# Mutating a nanobody against GreA

The target is transcription elongation factor GreA from a Candidatus Dojkabacteria bacterium: MARKKAQKDEELIQMTQASYDELVKELEFRKTTERENIAKEISAARELGDLSENHAYTVAMEKKDINENRISDLESLIKNVQIVKTSSSTSLVTIGSKVQITNLKTKKSREVTLTGSEQTEAADPSEGKVSKDSPIGSAILNARKGDIVHVKLPIGTVEYKIDKVA

The starting nanobody, numbered sequentially rather than by an antibody scheme: EVQLVESGGGLVQTGGSLRLSCTASGSISSFTAMGWYRQVPGTQYELVAGIRSDGKTLYEDSVKGRFTISRDNAKNTLYLQMNSLKPEDTGMYYCAGTRGWFGPDSWGQGTQVTVSS

Folding the sequences together gives this model.
Amino acid sequence: MARKKAQKDEELIQMTQASYDELVKELEFRKTTERENIAKEISAARELGDLSENHAYTVAMEKKDINENRISDLESLIKNVQIVKTSSSTSLVTIGSKVQITNLKTKKSREVTLTGSEQTEAADPSEGKVSKDSPIGSAILNARKGDIVHVKLPIGTVEYKIDKVA
Amino acid sequence: EVQLVESGGGLVQTGGSLRLSCTASGSISSFTAMGWYRQVPGTQYELVAGIRSDGKTLYEDSVKGRFTISRDNAKNTLYLQMNSLKPEDTGMYYCAGTRGWFGPDSWGQGTQVTVSS
């Protein structure tokens, strides 16, 4: 008996037109210009000879892996998008805002409070507070409900959707 | 709670090298990724380099080819080898570790790197 994968989790990802346009622009850049640049770097590295000890080749191959993974992630994000208009009421993230964010890859959500000063313990995301200078805090400051923000983390670039602002 | 302590910062001339170390009070193998951030006071933190538990690395564009991140799980230590340093690399360098996808769970106190022209 063949079982089709259920589409019960196929819910459209709601985002602003601006966020959608940014994702599409990045995807096109990575599929065209960045692929060509990386291919040129790989080709140039191969002209140096022995590939087993070639740092330039290793770096170029890492770039390729990162770019292709990002393309896959972007294609997945874009596939099921519903464009929504931002509310005209204040949904802007400011210092003191209580913000619910959802990781678009893991689908897990958490609530953070944006603070104005960096304190290592107070800026620990596990405690629910992030400073405006922290990776998450700087990305969400001045964003709006429905926006997709990008955060550079040691594990890679992560997309969060801003679901609520209070 | 794993505490992180950075060392190896200092004053160096343009073109010089430094090696930063980040020693953990406990096992670093539980982090899904670790990395180095830098900050000039009054600015946001910039990710410099990251290393995942599977060994994959990433680098900020401005440091690619000059900096190398590595880690030694047996010594519970993260390293950043910084070569061909530029004045623009000046800043406080922080070691960070994460177990989740919502950002670093542990931060060090930082070590100052100053590159003179």
């Amino acid at each position: 008996m063949a079982r089709k994968k259920a589409q019960k989790d196929e819910e459209l990802i709601q985002m602003t037109q601006a966020s959608y346009d940014e994702l599409v622009k990045e995807l096109e850049f990575r599929k065209t210009t960045e692929r060509e640049n990386i291919a040129k770097e790989i080709s140039a590295a191969r002209e140096l000879g022995d590939l087993s000890e070639n740092h330039a080749y290793t770096v170029a191959m890492e770039k390729k892996d990162i770019n292709e993974n990002r393309i896959s992630d972007l294609e997945s994000l874009i596939k099921n998008v519903q464009i929504v208009k931002t509310s005209s009421s204040t949904s802007l993230v400011t210092i003191g805002s209580k913000v619910q964010i959802t990781n678009l890859k893991t689908k897990k959500s958490r609530e953070v409070t944006l603070t104005g000063s960096e304190q290592t313990e107070a800026a620990d995301p596990s405690e629910g507070k992030v400073s405006k200078d922290s990776p998450i805090g700087s990305a969400i400051l001045n964003a709006r409900k429905g926006d997709i923000v990008h955060v550079k983390l040691p594990i890679g670039t992560v997309e969060y959707k801003i679901d609520k602002v209070a | 709670e794993v505490q992180l302590v950075e060392s190896g910062g200092g004053l160096v001339q343009t073109g010089g090298s430094l090696r930063l170390s980040c020693t953990a009070s406990g096992s670093i193998s539980s982090f899904t990724a670790m990395g180095w951030y830098r900050q000039v006071p009054g600015t946001q933190y910039e990710l410099v380099a990251g290393i995942r538990s599977d060994g994959k690395t990433l680098y900020e564009d401005s440091v690619k080819g000059r900096f190398t991140i590595s880690r030694d799980n047996a010594k519970n230590t993260l390293y950043l080898q910084m070569n061909s340093l530029k004045p623009e690399d000046t800043g406080m360098y922080y070691c960070a570790g994460t177990r989740g996808w919502f950002g670093p769970d542990s931060w060090g106190q930082g070590t100052q790197v100053t590159v003179s022209s």

All structures and outcomes here are computed predictions, with no experimental check.

## The binder's CDR loops

What does Leu58Phe do in the binder's CDR2?

Prediction: The variant ranks lower than the starting design. Leu58 only grazes target residues Leu153 to Gly156, and phenylalanine leaves no reliable pose. The starting arrangement may accommodate a rigid ring poorly.

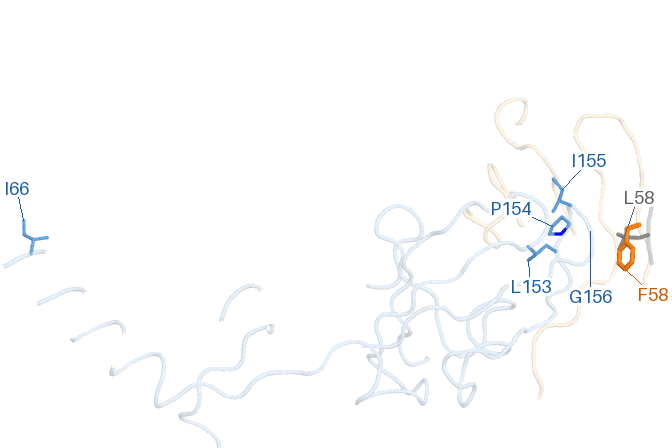
Leu58Phe beside target Leu153 to Gly156, with the old side chain gray, the new one orange and target residues blue. Dashes in these pictures mark polar contacts in a single prediction; the description keeps to bonds found in a majority of the models.

How does Leu58Tyr fare at the same position?

Prediction: It is strongly deleterious. Leucine's light contact again gives way to an uncertain pose, consistent with an aromatic ring being awkward in this arrangement.

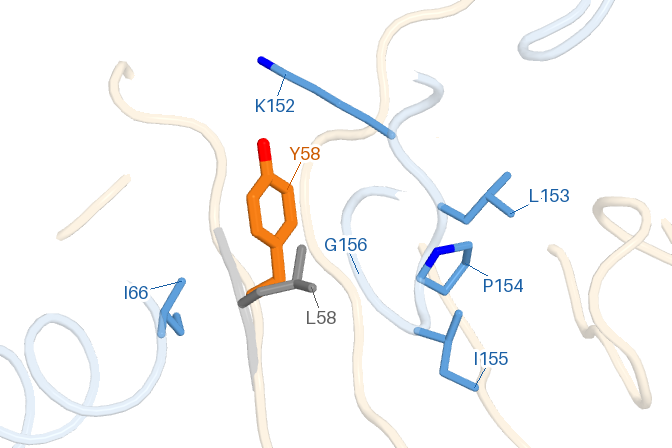
Leu58Tyr near target Lys152 to Gly156.

What follows from Trp101Tyr and Gly103Ile, both in CDR3?

Prediction: The pair ranks lower. Tyr101 keeps tryptophan's packing on target Lys105, Thr106 and Ile155 and its backbone hydrogen bond to Tyr160, but loses target Val158 and the bond to target Asn103. Ile103, like glycine, only brushes the target, and binder Gln44 loses its hydrogen bond to target Ser138. Neither mutation can be blamed individually.

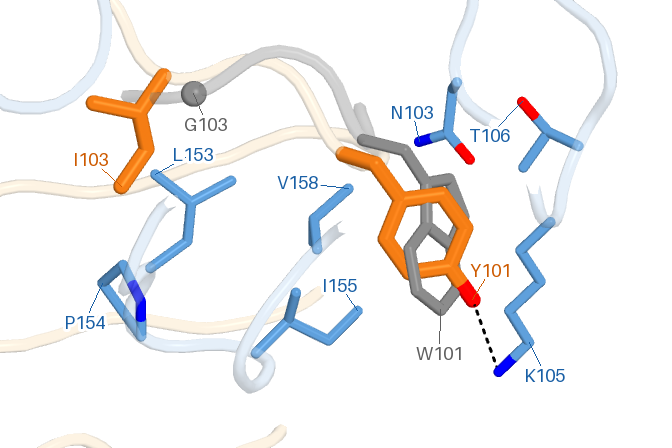
Trp101Tyr and Gly103Ile with target Asn103, Lys105, Thr106, Ile155 and Val158.

What about Gly35Asp in CDR1 with Gly50Leu in CDR2?

Prediction: Predicted affinity falls sharply. Both glycines lie against target Pro154, scarcely touching it, and the variant has no dependable pose. Added side chains may take up room the proline needs.

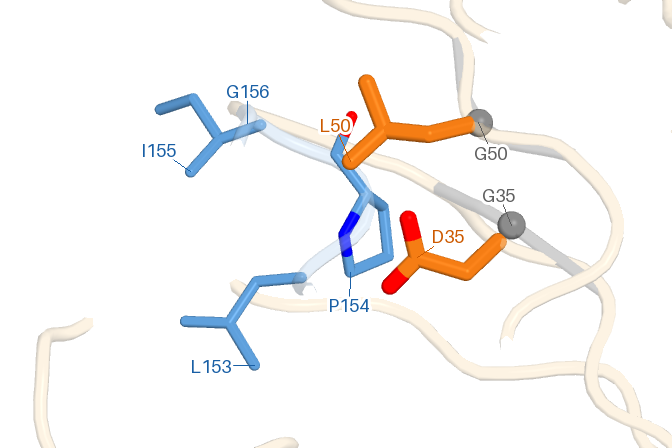
Gly35Asp and Gly50Leu around target Pro154.

## CDR3 and CDR2

What happens when Leu58Phe is combined with Gly103Asn in CDR3?

Prediction: The combination is beneficial and becomes the running best. Where glycine made only faint contact, binder Asn103 hydrogen-bonds to target Ser134 and the backbone of Ile136, and packs against Ile136. The pose shifts, bringing binder Thr98 onto target Pro154 and binder Phe102 onto target Val112, though hydrogen bonds to target Ser138 and Asn103 disappear.

Phe58 has no steady contact here and ranked lower alone, so the gain probably comes from asparagine, whose short amide can both donate and accept hydrogen bonds.

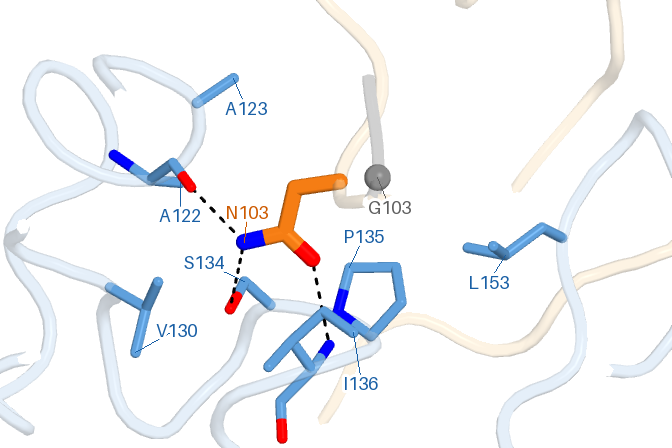
Gly103Asn with target Ser134, Pro135 and Ile136.

What is the effect of Trp101Met in CDR3?

Prediction: Predicted affinity rises, and Met101 joins the running best. Methionine gives up tryptophan's contacts with target Lys105 and Gly156 but retains Ile155, Val158 and the backbone hydrogen bond to Tyr160. Binder Gln44 also gains packing on target Asp133. A flexible nonpolar chain may fit this patch more comfortably than a broad ring.

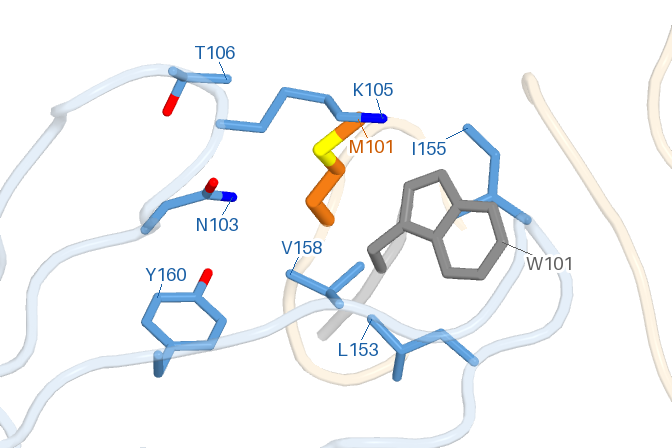
Trp101Met with target Lys105, Ile155, Val158 and Tyr160.

How do Ile51Gly in CDR2 and Asn103Arg in CDR3 compare with the running best?

Prediction: Together they rank far lower, and no pose is convincing. Binder Ile51 only skims target Pro154, but removing its side chain could loosen CDR2. Arginine may also be too long to reproduce asparagine's bonds to target Ser134 and Ile136.

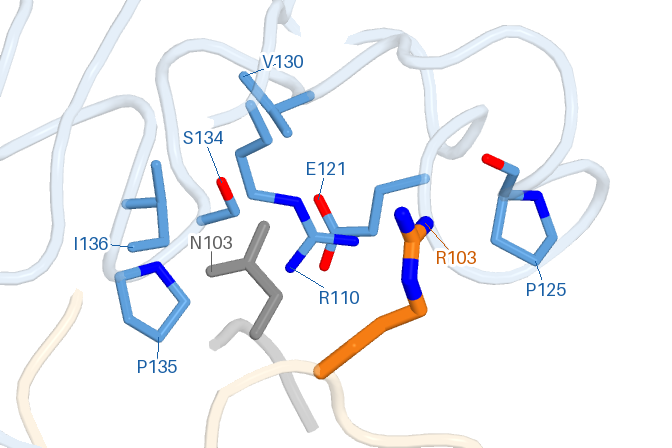
Asn103Arg near target Arg110, Ser134 and Ile136.

What comes of Lys56Arg in CDR2 with Phe102Leu in CDR3?

Prediction: This pair is strongly deleterious. Neither residue at binder position 56 contacts the target steadily. Phe102 spans target Arg110, Val112, Val130 and Ile136, whereas leucine reaches neither valine, suggesting an underfilled hydrophobic site. Binder Pro104 gains contact with target Pro154, but Met101 loses target Val158 and Gln44 loses target Asp133.

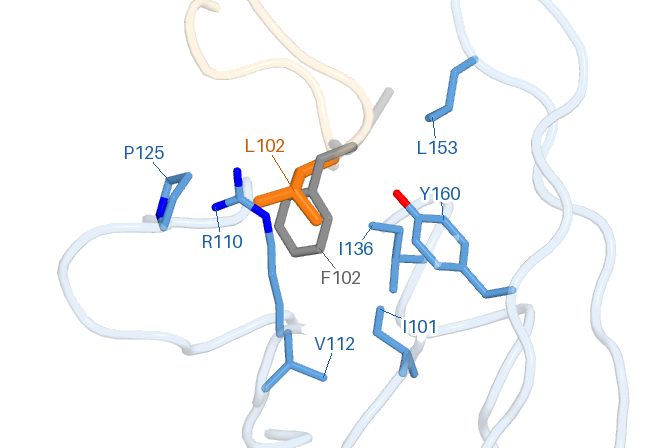
Phe102Leu with target Arg110, Val112 and Ile136.

What do Met101Asp and Asn103Ser do to CDR3?

Prediction: Predicted affinity drops steeply. Asp101 forms a salt bridge with target Lys108 but abandons methionine's contacts with Ile155, Val158 and Tyr160. Ser103 still packs on target Ile136 but makes neither of asparagine's hydrogen bonds. An ion pair apparently cannot repay these combined losses.

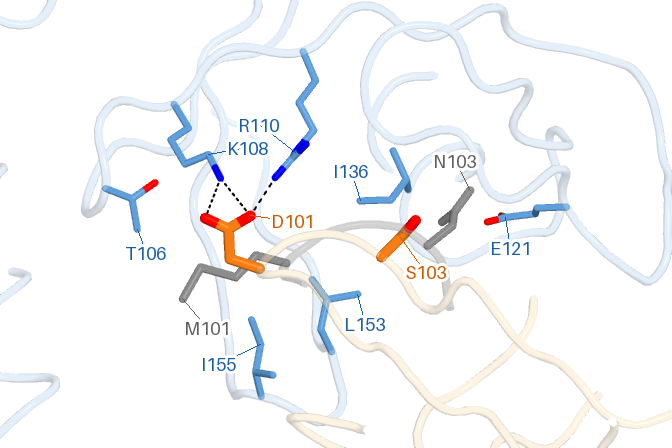
Met101Asp and Asn103Ser with target Lys108, Ile136 and Ile155.

## The loops around target Pro154 and Ile155

How does the binder respond to Gly50Tyr in CDR2 and Gly100Glu in CDR3?

Prediction: The variant ranks much lower. These glycines lightly touch target Pro154 and Ile155, respectively, and replacing them leaves the pose unresolved. Crowding, or a charge beside nonpolar surface, could be responsible.

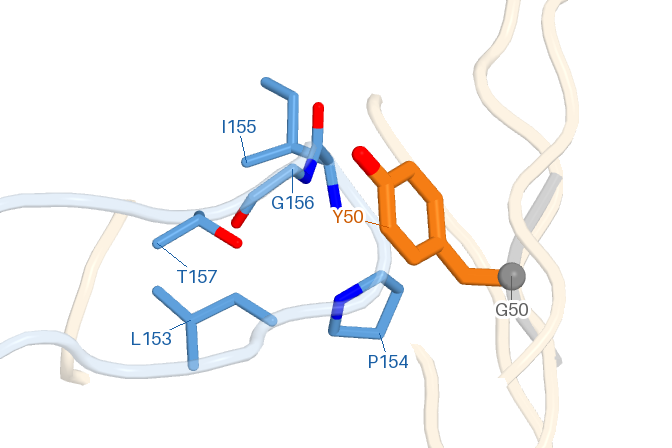
Gly50Tyr beside target Leu153 to Thr157.

What results from Ala33Gly in CDR1 with Arg99Lys in CDR3?

Prediction: The variant ranks higher, and both mutations enter the running best. Ala33 packs on target Pro154 and Ile155, which glycine merely grazes, and neither residue at binder position 99 makes steady contact. These contacts do not explain the gain, and neither mutation is tested alone.

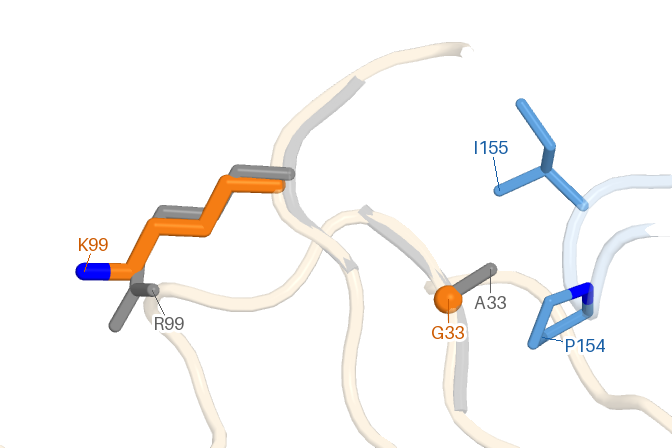
Ala33Gly and Arg99Lys with target Pro154 and Ile155.

What does Asp54Ser do in CDR2?

Prediction: It is strongly deleterious. Asp54 has no steady target contact, yet serine leaves no reliable pose. Interface contacts offer no explanation, though aspartate might support the loop's shape.

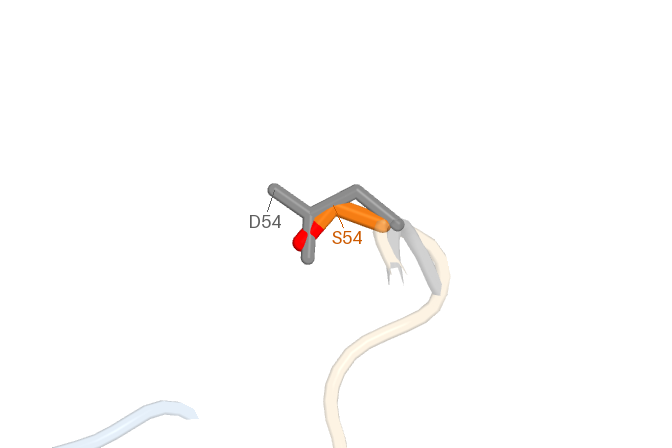
Asp54Ser, with no target residue near enough to draw.

What about Gly50Pro in CDR2 with Asn103Ile in CDR3?

Prediction: Predicted affinity falls a long way, and the pose becomes uncertain. Proline constrains the backbone where glycine brushes target Pro154, while isoleucine's side chain cannot make asparagine's hydrogen bonds to target Ser134 and Ile136. Either could account for the result.

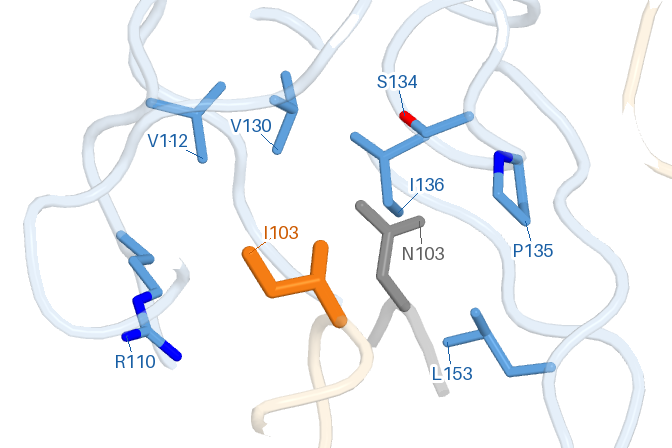
Asn103Ile with target Ser134, Pro135 and Ile136.

How do Gly35Leu in CDR1 and Thr98Ser in CDR3 fare?

Prediction: They rank far below the running best. Gly35 grazes target Pro154 and Thr98 packs against it, but the variant has no trustworthy pose. Leucine may crowd the proline, while serine lacks a methyl group that may help cradle it.

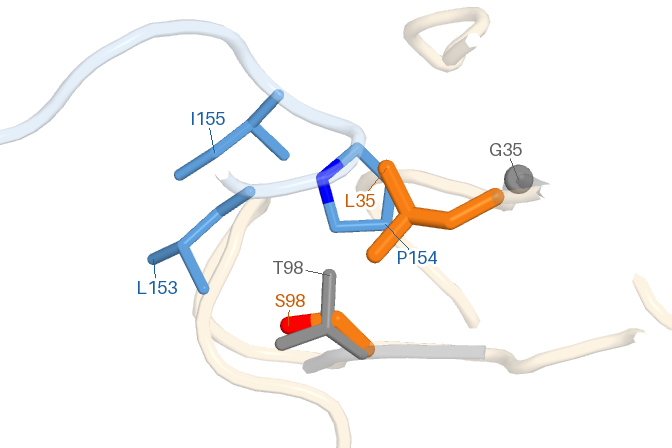
Gly35Leu and Thr98Ser around target Pro154.

What happens with Ile51Phe in CDR2 and Phe102Leu in CDR3?

Prediction: The effect is strongly deleterious. In the running best, Ile51 now makes a backbone-to-backbone hydrogen bond with target Pro154, which Phe51 loses. Leu102 again misses target Val112 and Val130, and binder Met101 trades target Val158 for Thr106. The recurring pattern implicates Phe102Leu, although it is never tested alone.

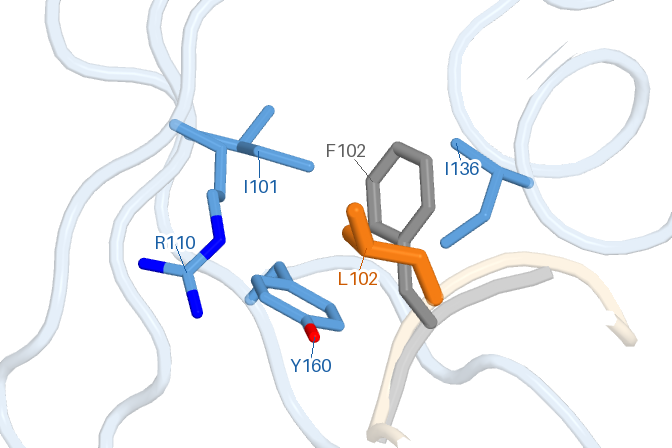
Phe102Leu with target Ile101, Arg110, Ile136 and Tyr160.

What is the effect of Ile51His and Phe58Tyr, both in CDR2?

Prediction: The pair is about neutral, so the running best stands. His51 loses the backbone bond to target Pro154. Phe58 by now packs on target Ile155 and Gly156, and tyrosine keeps both contacts while adding a hydrogen bond to the Ile155 backbone. Loss and gain may cancel. Tyrosine's much poorer showing in the starting design suggests that this position depends on its surroundings.

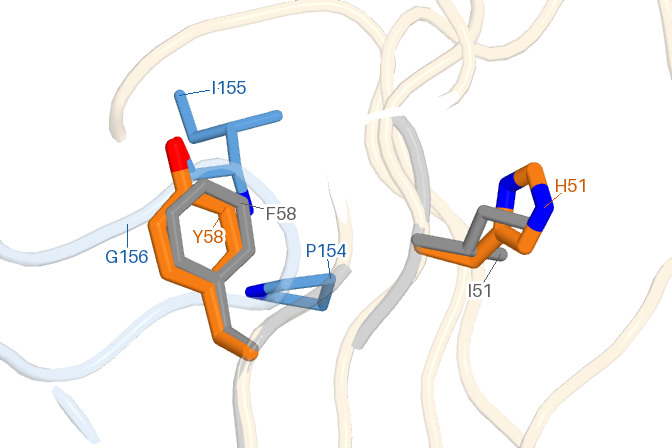
Ile51His and Phe58Tyr with target Pro154, Ile155 and Gly156.

## The whole interface

The best design carries Ala33Gly, Leu58Phe, Arg99Lys, Trp101Met and Gly103Asn, and ranks far higher than the start, with a confidently predicted interface: EVQLVESGGGLVQTGGSLRLSCTASGSISSFTGMGWYRQVPGTQYELVAGIRSDGKTFYEDSVKGRFTISRDNAKNTLYLQMNSLKPEDTGMYYCAGTKGMFNPDSWGQGTQVTVSS

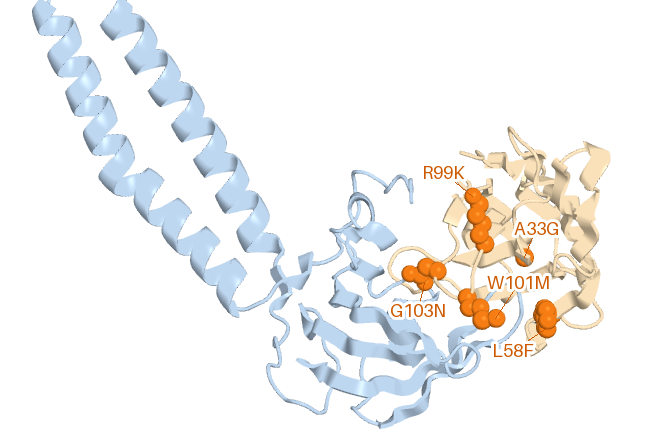
The final complex, with the target pale blue, the binder pale orange and the mutated side chains as orange spheres.

The predictions favor three CDR3 anchors. Binder position 101 suits a flexible nonpolar methionine against target Ile155 and Val158. Position 102 suits a phenylalanine large enough to reach target Val112 and Val130. Position 103 suits asparagine, hydrogen-bonding to target Ser134 and the Ile136 backbone.

Around target Pro154, the favored design has glycines at binder positions 33, 35 and 50, packing from Thr98 and a backbone bond from Ile51. Binder Arg52 and an aromatic ring at 58 cover target Ile155. Framework residues Tyr37, Gln44, Tyr45, Leu47 and Trp107 contact the target at Asp133, Pro135, Ser138 and Lys152 to Pro154, but none is varied here.

The predictions argue against replacing binder Gly35 or Gly50, shrinking Phe102, putting an acid at 101 or giving up the amide at 103, although that evidence comes from paired mutations. They also favor keeping binder Asp54, despite its lack of steady target contact.